# Designing a nanobody against CheW

The target is the purine-binding chemotaxis protein CheW from Betaproteobacteria.

Target sequence: MAEFKPRGLVVWTLGPLRCALRVGVVERVVPAMELTPLPHAPGSVSGIVNVQGRVIAVIDMRARFGLPERDLQLGDQMLLAHTARRWIGFFVDAVQGVVDEPDQAMVPASDIGAPMSSIAGVVKLADGLILIQDLDRLLSGDEELDLDAALAEHES

Starting nanobody, numbered sequentially along the chain: QVQLQESGGGLVQAGGSLRLSCAASGRTSNTFEMAWFRQTPGKEREFVAAIHFIVGLTLYADSVKGRLTISRGNAKNTVSLQMNVLKPDDTAVYYCAALALVLPKFVTYWGQGTQVTVSS

In silico complex, binder last:
């Protein structure tokens, strides 16, 4: 009898990109919602949402990948995930599902020729690449400090 | 619908070099990733190298790392594979592949292949 321990990758899309997170860092997937502005937040933060009393910063993932800006569309989703420091959110075009980690080895970011800082590794499939994200690398140390200050101000 | 045209294959002595090229044509606006694979008779097609145009990521199989280099060509949706210090084990048909997003699916287009033969 297989023991219930969540393993796998949550696969999501953003324009032409197919990305993933390990299931263990994903808290929830919800329909996309409007954001509240967060004054003095770093530019990488699009705003905040309140989910059951928790204020969650929402990261602009399209900007991080250099994708064109796009208005929120019906059917867009928001991934809520946990970093080592906090919950964060970001919009995705769609969550495609949860897949088992493939038998073939993940290629770690250290082996990648020109990595973006947020990529933990890559899984190569017959139909292309899945870009595994490391959410702890989304914000620089300075951005984390700026976000901390902006969130503290919002709470006061 | 994307069509791929490979060029640059041929015969080379061990230790030599070749440069393969692949141009994608047709409905290429949705093509954001291109790759090289290779196949020897009786074996499965083996991944060689890939480049993702959006994130600038390149990826190599361990067997070719440091010897083969994938890069963008001058023209849009063109890639090349610089192959240095070639070994007889590199002998194979080399296939270009392009990944396109045809919502909701990712679709892979393949070229016809170009033969690379490395003599000792």
């Amino acid at each position: 009898m297989a023991e219930f321990k969540p393993r796998g990758l949550v696969v999501w899309t953003l324009g032409p990109l197919r990305c993933a997170l390990r299931v263990g860092v994903v808290e929830r997937v919800v329909p996309a919602m409007e954001l509240t502005p967060l004054p003095h937040a770093p530019g990488s933060v699009s705003g905040i949402v309140n989910v059951q009393g928790r204020v969650i910063a929402v990261i602009d993932m399209r900007a991080r990948f250099g994708l064109p800006e796009r208005d929120l569309q019906l059917g867009d989703q928001m991934l809520l995930a946990h970093t080592a420091r906090r919950w964060i959110g970001f919009f995705v075009d769609a969550v495609q599902g949860v897949v088992d980690e493939p038998d073939q080895a993940m290629v770690p970011a250290s082996d990648i020729g020109a990595p973006m800082s947020s990529i933990a590794g890559v899984v190569k499939l017959a139909d292309g690449l899945i870009l595994i994200q490391d959410l702890d690398r989304l914000l620089s140390g300075d951005e984390e400090l700026d976000l901390d200050a902006a969130l503290a101000e919002h709470e006061s | 619908q994307v069509q791929l045209q490979e060029s640059g294959g041929g015969l080379v002595q061990a230790g030599g070099s070749l440069r393969l090229s692949c141009a994608a044509s047709g409905r290429t606006s949705n093509t954001f990733e291109m790759a090289w694979f290779r196949q020897t008779p009786g074996k499965e097609r083996e991944f060689v190298a890939a480049i993702h145009f959006i994130v600038g990521l390149t990826l190599y199989a361990d067997s070719v790392k440091g010897r083969l280099t994938i890069s963008r060509g001058n023209a849009k949706n063109t890639v090349s594979l610089q192959m240095n210090v070639l070994k007889p084990d590199d002998t194979a048909v080399y296939y270009c592949a392009a990944l396109a997003l045809v919502l909701p699916k990712f679709v892979t287009y393949w070229g016809q292949g170009t033969q690379v033969t490395v003599s000792s």

Every structure and binding outcome here is a computed prediction, and none has been measured in the lab.

## The Pro16 loop and the CDR2 flank

Problem: If the binder carries p.Phe32His/p.Leu99Gln/p.Phe106His, does its predicted binding get stronger?

Solution: No, it weakens sharply. In the parent, our best design so far, CDR1's Phe32 rests on target Pro16, while CDR3's Leu99 and Phe106 meet target Asp127 and Arg18. With all three made more polar, the model cannot place the binder reliably, and no single mutation can be blamed.

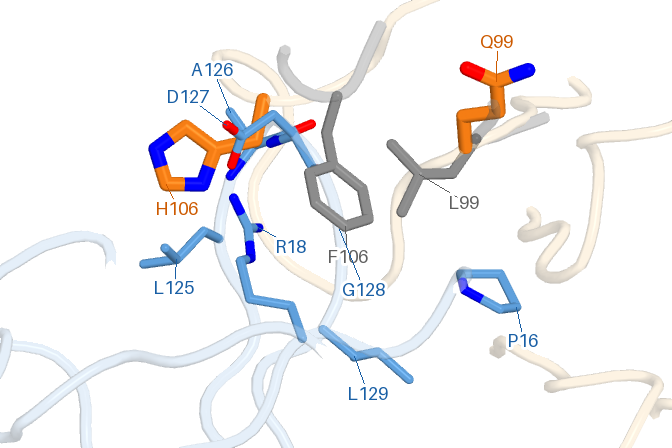
p.Phe106His/p.Leu99Gln overlaid on the parent's pose near target Pro16, Arg18 and Asp127, with old side chains gray, new ones orange and target residues blue. Only one of the repeated predictions is pictured each time, with dashes for its possible hydrogen bonds; only those that persist from model to model count as bonds in the text.

Problem: Assume p.Gly56Ser is introduced in CDR2. Is binding predicted to drop?

Solution: No, it is predicted to stay about level. Gly56 has no consistent partner, and serine only grazes target Pro115, apparently too lightly to matter. We keep the parent.

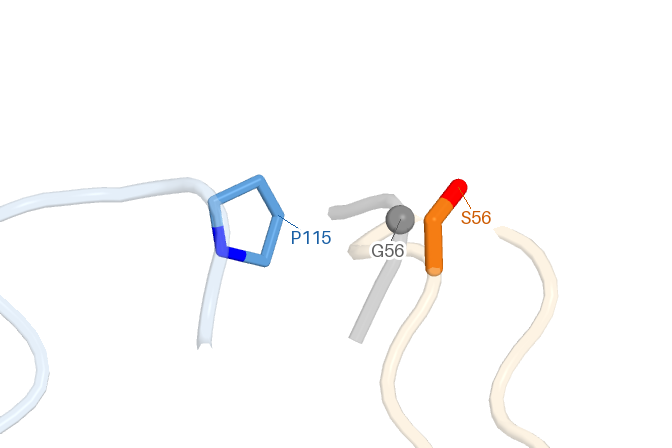
p.Gly56Ser beside target Pro115.

Problem: Does p.Leu57Tyr, also in CDR2, leave the predicted affinity intact?

Solution: No, predicted affinity falls steeply. Leu57 nestles against target Ile112 and Val122, whereas the tyrosine design has no dependable pose. This greasy patch probably lacks room for a rigid ring tipped with a hydroxyl.

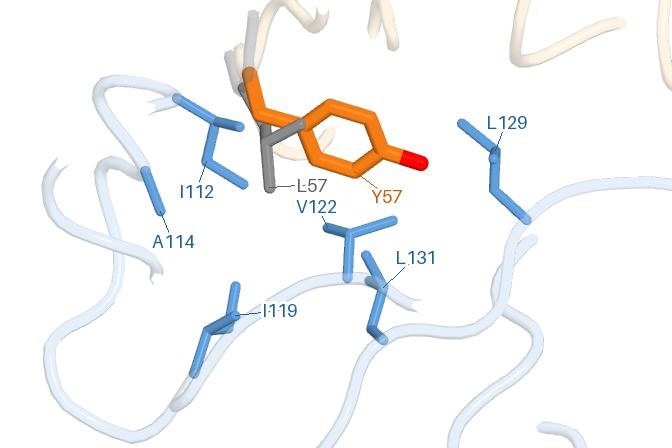
p.Leu57Tyr among target Ile112, Ile119 and Val122.

Problem: Does p.Phe106Leu cost us anything in predicted binding?

Solution: Yes, a great deal. The binder's Phe106 lies against target Arg18, and with leucine there the docking becomes uncertain. Both side chains are hydrophobic, so shape may be the issue: a flat ring can lie along an arginine in a way a branched chain cannot.

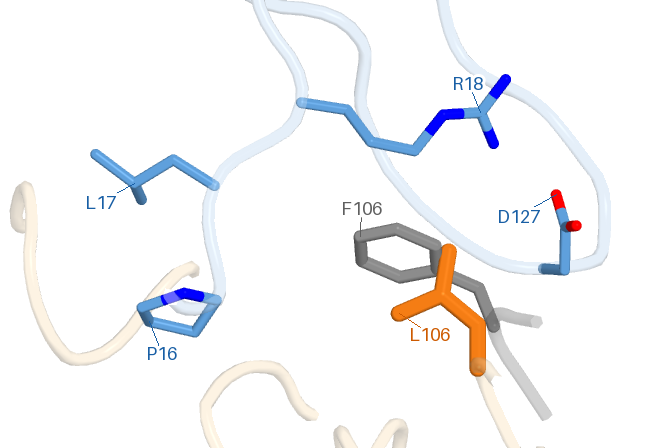
p.Phe106Leu near target Pro16 and Arg18.

## Around the Asp127 turn

Problem: Does p.Gly56Asn/p.Leu99Gln make the binder less effective in the model?

Solution: No, it is predicted to be more effective. Asn56 just brushes target Pro115. Gln99 keeps leucine's contact with target Asp127 and adds Gly128, and an amide plausibly suits this polar turn better. Neither mutation is tested alone, so they share the credit and both enter the new parent.

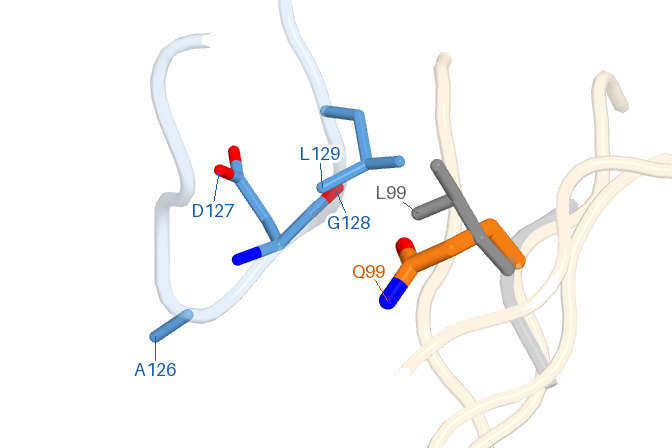
p.Leu99Gln beside target Asp127 and Gly128.

Problem: If the binder carries p.Phe32His/p.His52Asn/p.Phe106His, is it expected to bind more strongly?

Solution: No, much more weakly. In this parent, Phe32 touches target Pro16, CDR2's His52 touches target Leu129, and Phe106 spans target Thr13, Pro16 and Arg18. Changing all three rings leaves no trustworthy pose, so we cannot tell which contact matters most.

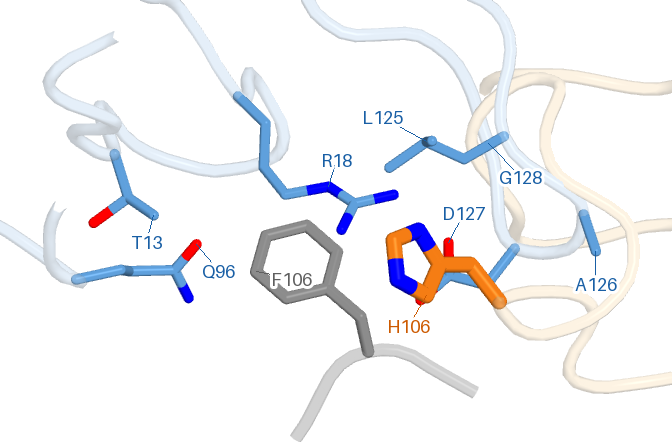
p.Phe106His overlaid on the parent's pose near target Thr13 and Arg18.

Problem: Assume p.Glu33Leu is introduced in CDR1. Is binding predicted to drop?

Solution: Yes, it is predicted to drop. Glu33 sits against target Gly128 and Leu129 and hydrogen-bonds to the latter's backbone. Leucine keeps only the packing against Leu129, and the binder's His52 and Gln99 also lose their contacts.

Binder residues Ile54 and Val55 pick up target Leu67 and Ile119, and binder Thr58 forms a backbone hydrogen bond with target Gly113, but these gains do not compensate. The glutamate's hydrogen bond probably holds this region in register.

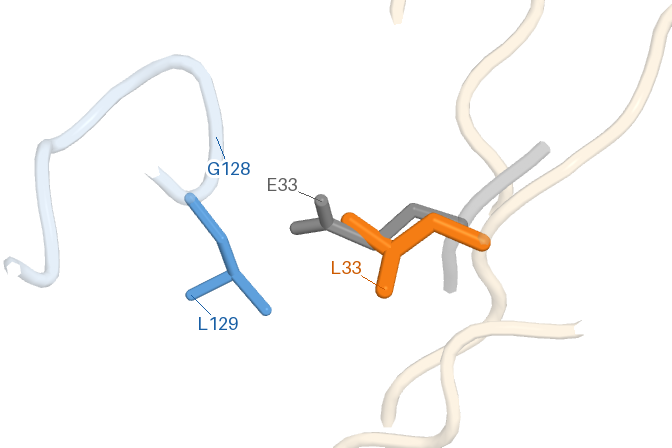
p.Glu33Leu against target Gly128 and Leu129.

## Pro16 and the Val107–Lys124 surface

Problem: Does p.Ile54Pro/p.Leu59Trp/p.Phe106Tyr leave the predicted affinity intact?

Solution: No, it suffers a large predicted fall. The parent's CDR2 sets Ile54 on target Pro16 and Leu17, and Leu59 on target Val107 and Lys124, while Phe106 reaches target Thr13, Pro16 and Arg18. The variant finds no convincing position. Proline could distort the loop, or either larger ring could crowd the interface.

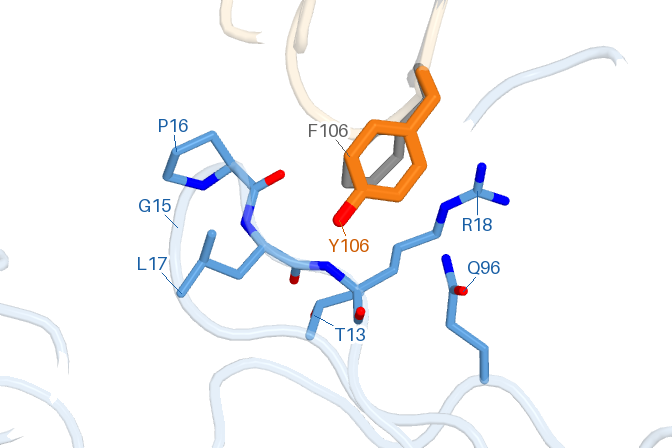
p.Phe106Tyr overlaid on the parent's pose near target Thr13, Pro16 and Arg18.

Problem: Does p.Phe106His on its own cost us any predicted binding?

Solution: No, it brings a large predicted gain. Histidine keeps the contacts with target Thr13 and Pro16, gives up Arg18, and adds a hydrogen bond to the Pro16 backbone. Elsewhere, binder Ile54 gains target Leu67 and binder Leu57 loses target Val122.

A compact ring that can also hydrogen-bond seems to suit this spot, and His106 joins the parent. The same parent fared badly when His32 and Asn52 came with it, which now implicates one or both of them.

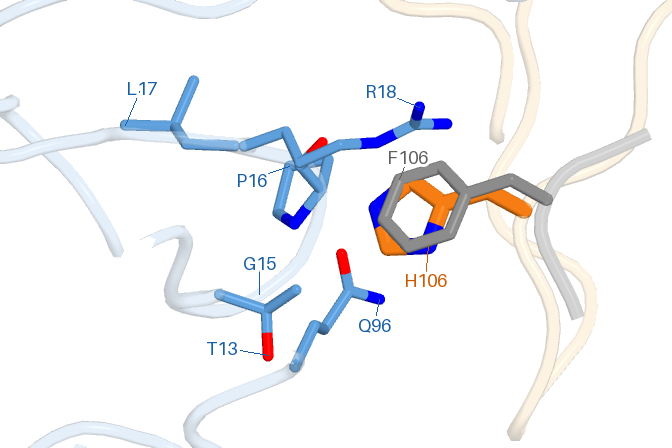
p.Phe106His beside target Thr13, Pro16 and Arg18.

Problem: Is p.Phe32Arg/p.Leu59Thr predicted to make the binder less effective?

Solution: Yes, far less effective. Phe32 covers target Pro16, and Leu59 now reaches target Val107, Val122, Lys124 and Leu129. A charged arginine and a short, polar threonine are likely poor substitutes on these largely nonpolar surfaces, and together they leave the pose unresolved.

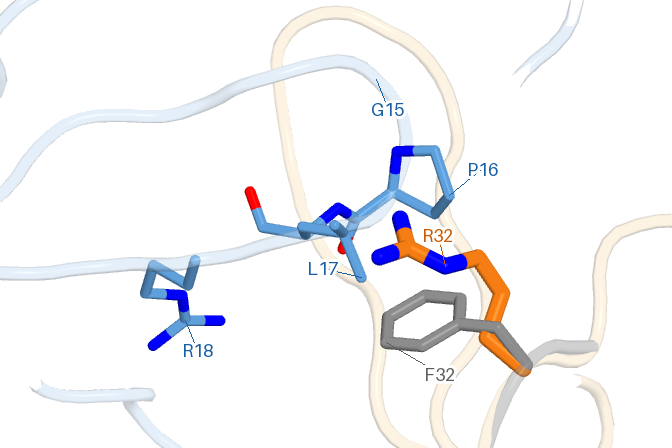
p.Phe32Arg overlaid on the parent's pose near target Pro16 and Leu17.

## The Leu129 and Ile112 patches

Problem: If the binder carries p.Ala50Lys/p.His106Trp, does modelled binding get stronger?

Solution: No, it gets much weaker. CDR2's small Ala50 tucks against target Leu129, and His106 hydrogen-bonds to the backbone of target Pro16. Lysine brings length and charge to a hydrophobic contact, while tryptophan is much bulkier than histidine. Either could explain why no reliable complex emerges.

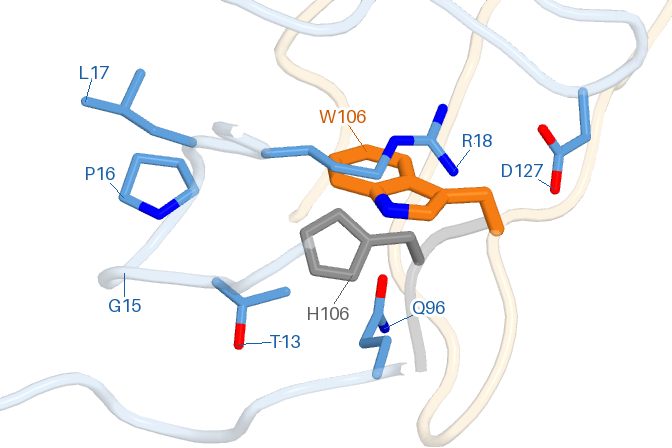
p.His106Trp near target Thr13, Pro16 and Arg18.

Problem: Assume p.Glu33Pro/p.Asn56Ser/p.Leu57Gln is introduced. Is binding predicted to drop?

Solution: Yes, heavily. The model settles on no clear arrangement. Proline cannot reproduce Glu33's hydrogen bond to target Leu129, and glutamine puts a polar group where Leu57 meets target Ile112. Both are likelier culprits than the swap at binder position 56, which only skims target Pro115.

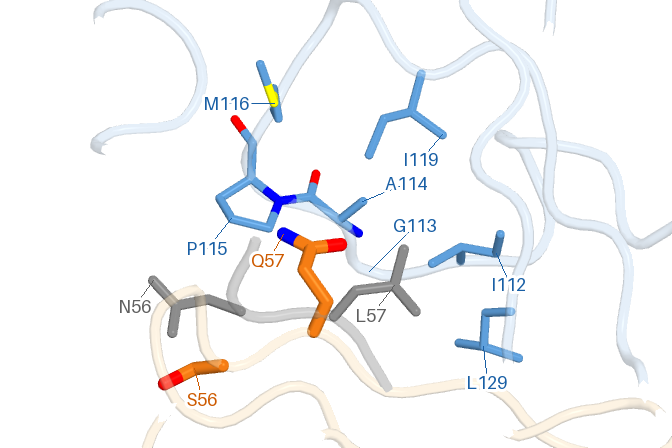
p.Leu57Gln/p.Asn56Ser overlaid on the parent's pose near target Ile112 and Pro115.

## The CDR3 tip and CDR2 position 59

Problem: Does p.Leu101Tyr/p.Leu103Asp/p.Pro104Arg leave the predicted affinity intact?

Solution: Predicted affinity actually increases. In CDR3, Tyr101 covers target Gly15 and Pro16 as leucine did, and position 103 has no lasting contact before or after. Unlike proline, Arg104 reaches the target, hydrogen-bonding to Gln73, although it sits near the like-charged Arg70.

Framework residue Lys65 also gains a salt bridge to target Asp111, and binder His106 now touches target Arg18. The added polar contacts may explain the gain, but no mutation is isolated. All three are carried forward.

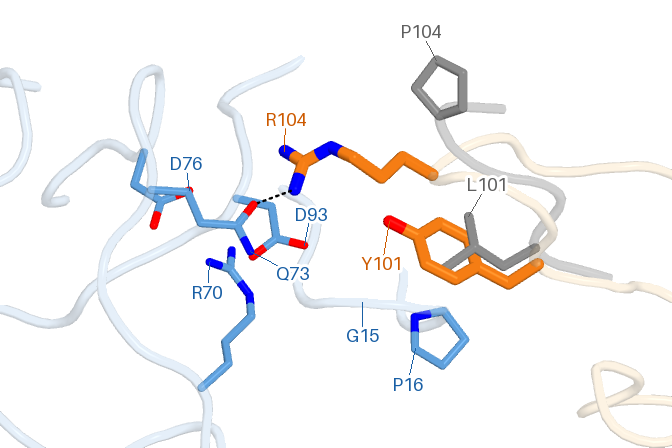
p.Leu101Tyr/p.Pro104Arg near target Gly15, Pro16, Arg70 and Gln73.

Problem: Does p.Asn56Tyr/p.Leu59Tyr/p.Tyr101Trp cost us anything in predicted binding?

Solution: Yes, much of it is lost. Each side chain grows: Asn56 at the edge of target Pro115, Leu59 amid target Val107, Val122, Lys124 and Leu129, and Tyr101 over target Gly15 and Pro16. Crowding is a reasonable guess, but the pose is too uncertain to show where.

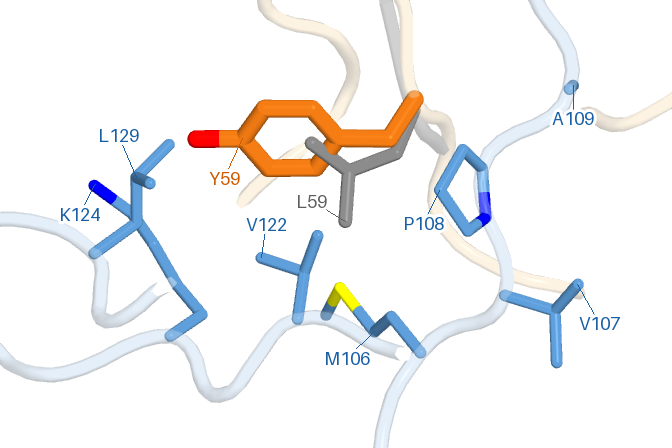
p.Leu59Tyr among target Val107, Val122, Lys124 and Leu129.

Problem: Does p.Leu59Phe/p.Tyr101Leu/p.Thr108Pro make the binder less effective in the model?

Solution: Yes, the predicted loss is large. Phe59 and Leu101 keep their predecessors' partners, while proline drops the faint contact of CDR3's Thr108 with target Ala126 and Asp127. Binder residues Glu33, Phe37 and His52 lose packing against target Gly128, Ala126 and Leu129, respectively.

In exchange, His52 hydrogen-bonds to the backbone of target Pro16, and binder Arg104 gains a salt bridge to target Asp76 and a hydrogen bond to the backbone of target Asp93. The binder may have shifted, but the contacts do not fully explain so large a loss.

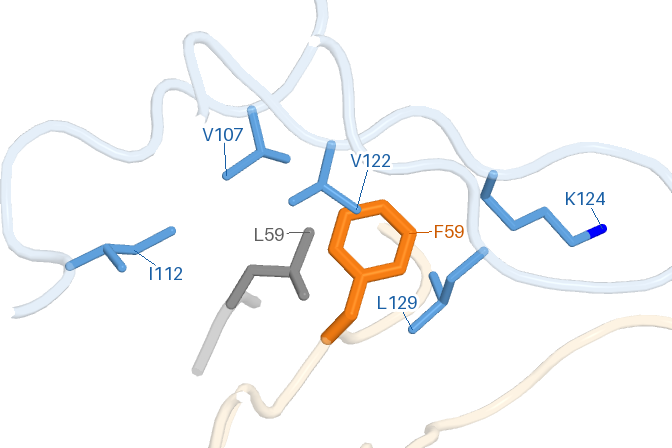
p.Leu59Phe among target Val107, Val122, Lys124 and Leu129.

Problem: If the binder carries only p.Leu59Tyr, does its predicted binding get stronger?

Solution: No, it weakens drastically. Tyrosine alone is enough to leave the binder without a credible pose, and could account for the earlier triple mutant containing it. The space that leucine fills between target Val107, Val122, Lys124 and Leu129 appears to need a moderately sized aliphatic side chain.

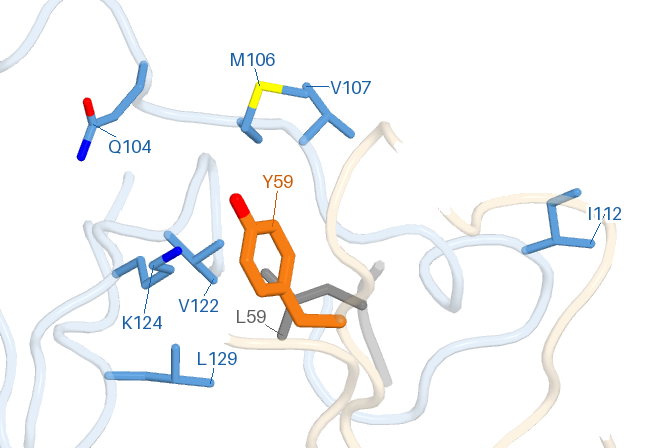
p.Leu59Tyr beside target Val107, Val122 and Lys124.

## The Gln73 rim and the Pro16 backbone

Problem: Assume p.Asn56His/p.Tyr101Leu/p.Arg104Ser is introduced. Is binding predicted to drop?

Solution: Yes, a drop is predicted. His56 makes fuller contact with target Pro115, and Leu101 still covers target Gly15 and Pro16. Ser104 escapes the like charge of target Arg70 but loses the hydrogen bond to target Gln73. That bond may be worth the repulsion, though the other mutations could contribute.

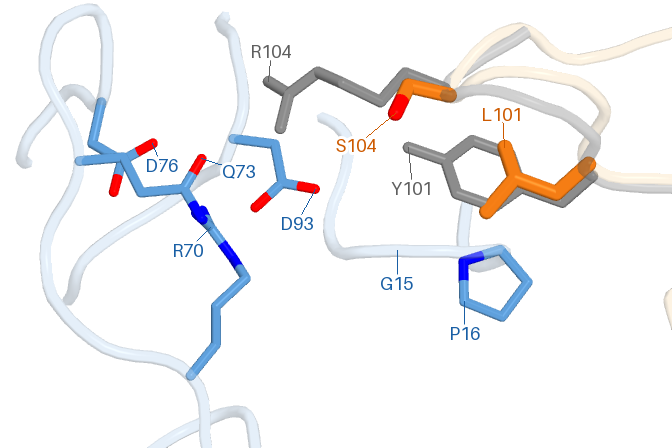
p.Tyr101Leu/p.Arg104Ser near target Pro16, Arg70 and Gln73.

Problem: Does p.Glu33Arg/p.His106Tyr leave the predicted affinity intact?

Solution: No, it is predicted to plunge. Glu33 and His106 hydrogen-bond to the target backbone at Leu129 and Pro16, respectively. Arginine reverses the charge of one and tyrosine outgrows the other. The model cannot dock this variant with any certainty, plausibly because both anchors are disturbed.

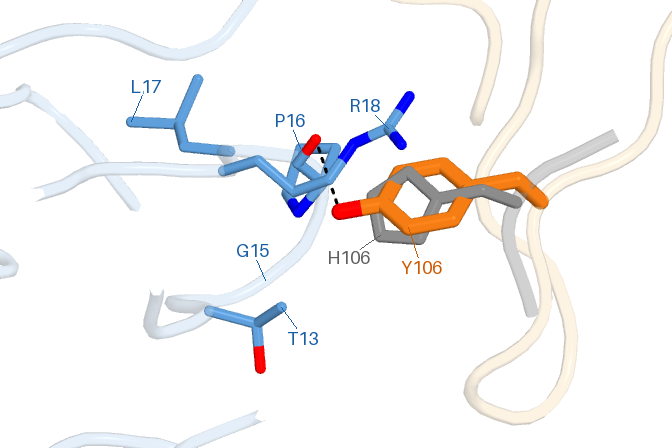
p.His106Tyr near target Pro16 and Arg18.

## What CheW wants from a binder

The best design combines p.Gly56Asn/p.Leu99Gln/p.Leu101Tyr/p.Leu103Asp/p.Pro104Arg/p.Phe106His. It has a confidently modelled interface and is predicted to bind far better than the starting nanobody.

Its sequence is: QVQLQESGGGLVQAGGSLRLSCAASGRTSNTFEMAWFRQTPGKEREFVAAIHFIVNLTLYADSVKGRLTISRGNAKNTVSLQMNVLKPDDTAVYYCAAQAYVDRKHVTYWGQGTQVTVSS

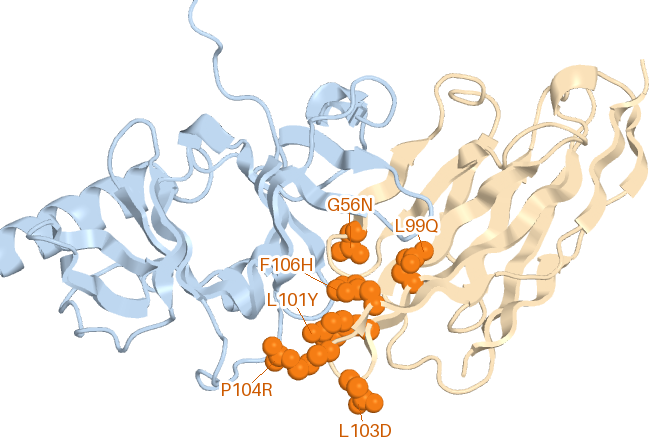
The whole final complex, with the target pale blue, the binder pale orange and side chains that differ from the start as orange spheres.

The predictions favor two hydrogen bonds to the target's backbone: binder Glu33 to Leu129, and binder His106 to Pro16. Both choices are supported by single mutations. Position 106 seems to want a compact, polar ring, since histidine beats phenylalanine, leucine fares badly, and larger rings appear only in poor designs.

They also favor a snug hydrophobic CDR2, with Leu57 on target Ile112 and Leu59 among target Val107, Val122, Lys124 and Leu129. Binder residues Phe32 and Ile54 rest on target Pro16, Ala50 and His52 on target Leu129, and Val55 on target Phe65, Met116, Ile119 and Leu131, though none of these is tested alone.

Around those contacts, the favored designs set Gln99 against target Asp127 and Gly128, Tyr101 over target Gly15 and Pro16, and Arg104 beside target Gln73, each supported only as part of a combination. Binder position 56 tolerates small residues.

The predictions argue against tyrosine at binder positions 57 and 59, and against trading the hydrogen bond at 33 for plain hydrophobic packing. More tentatively, they discourage replacing Phe32 with a polar residue or putting a long, charged side chain at position 50.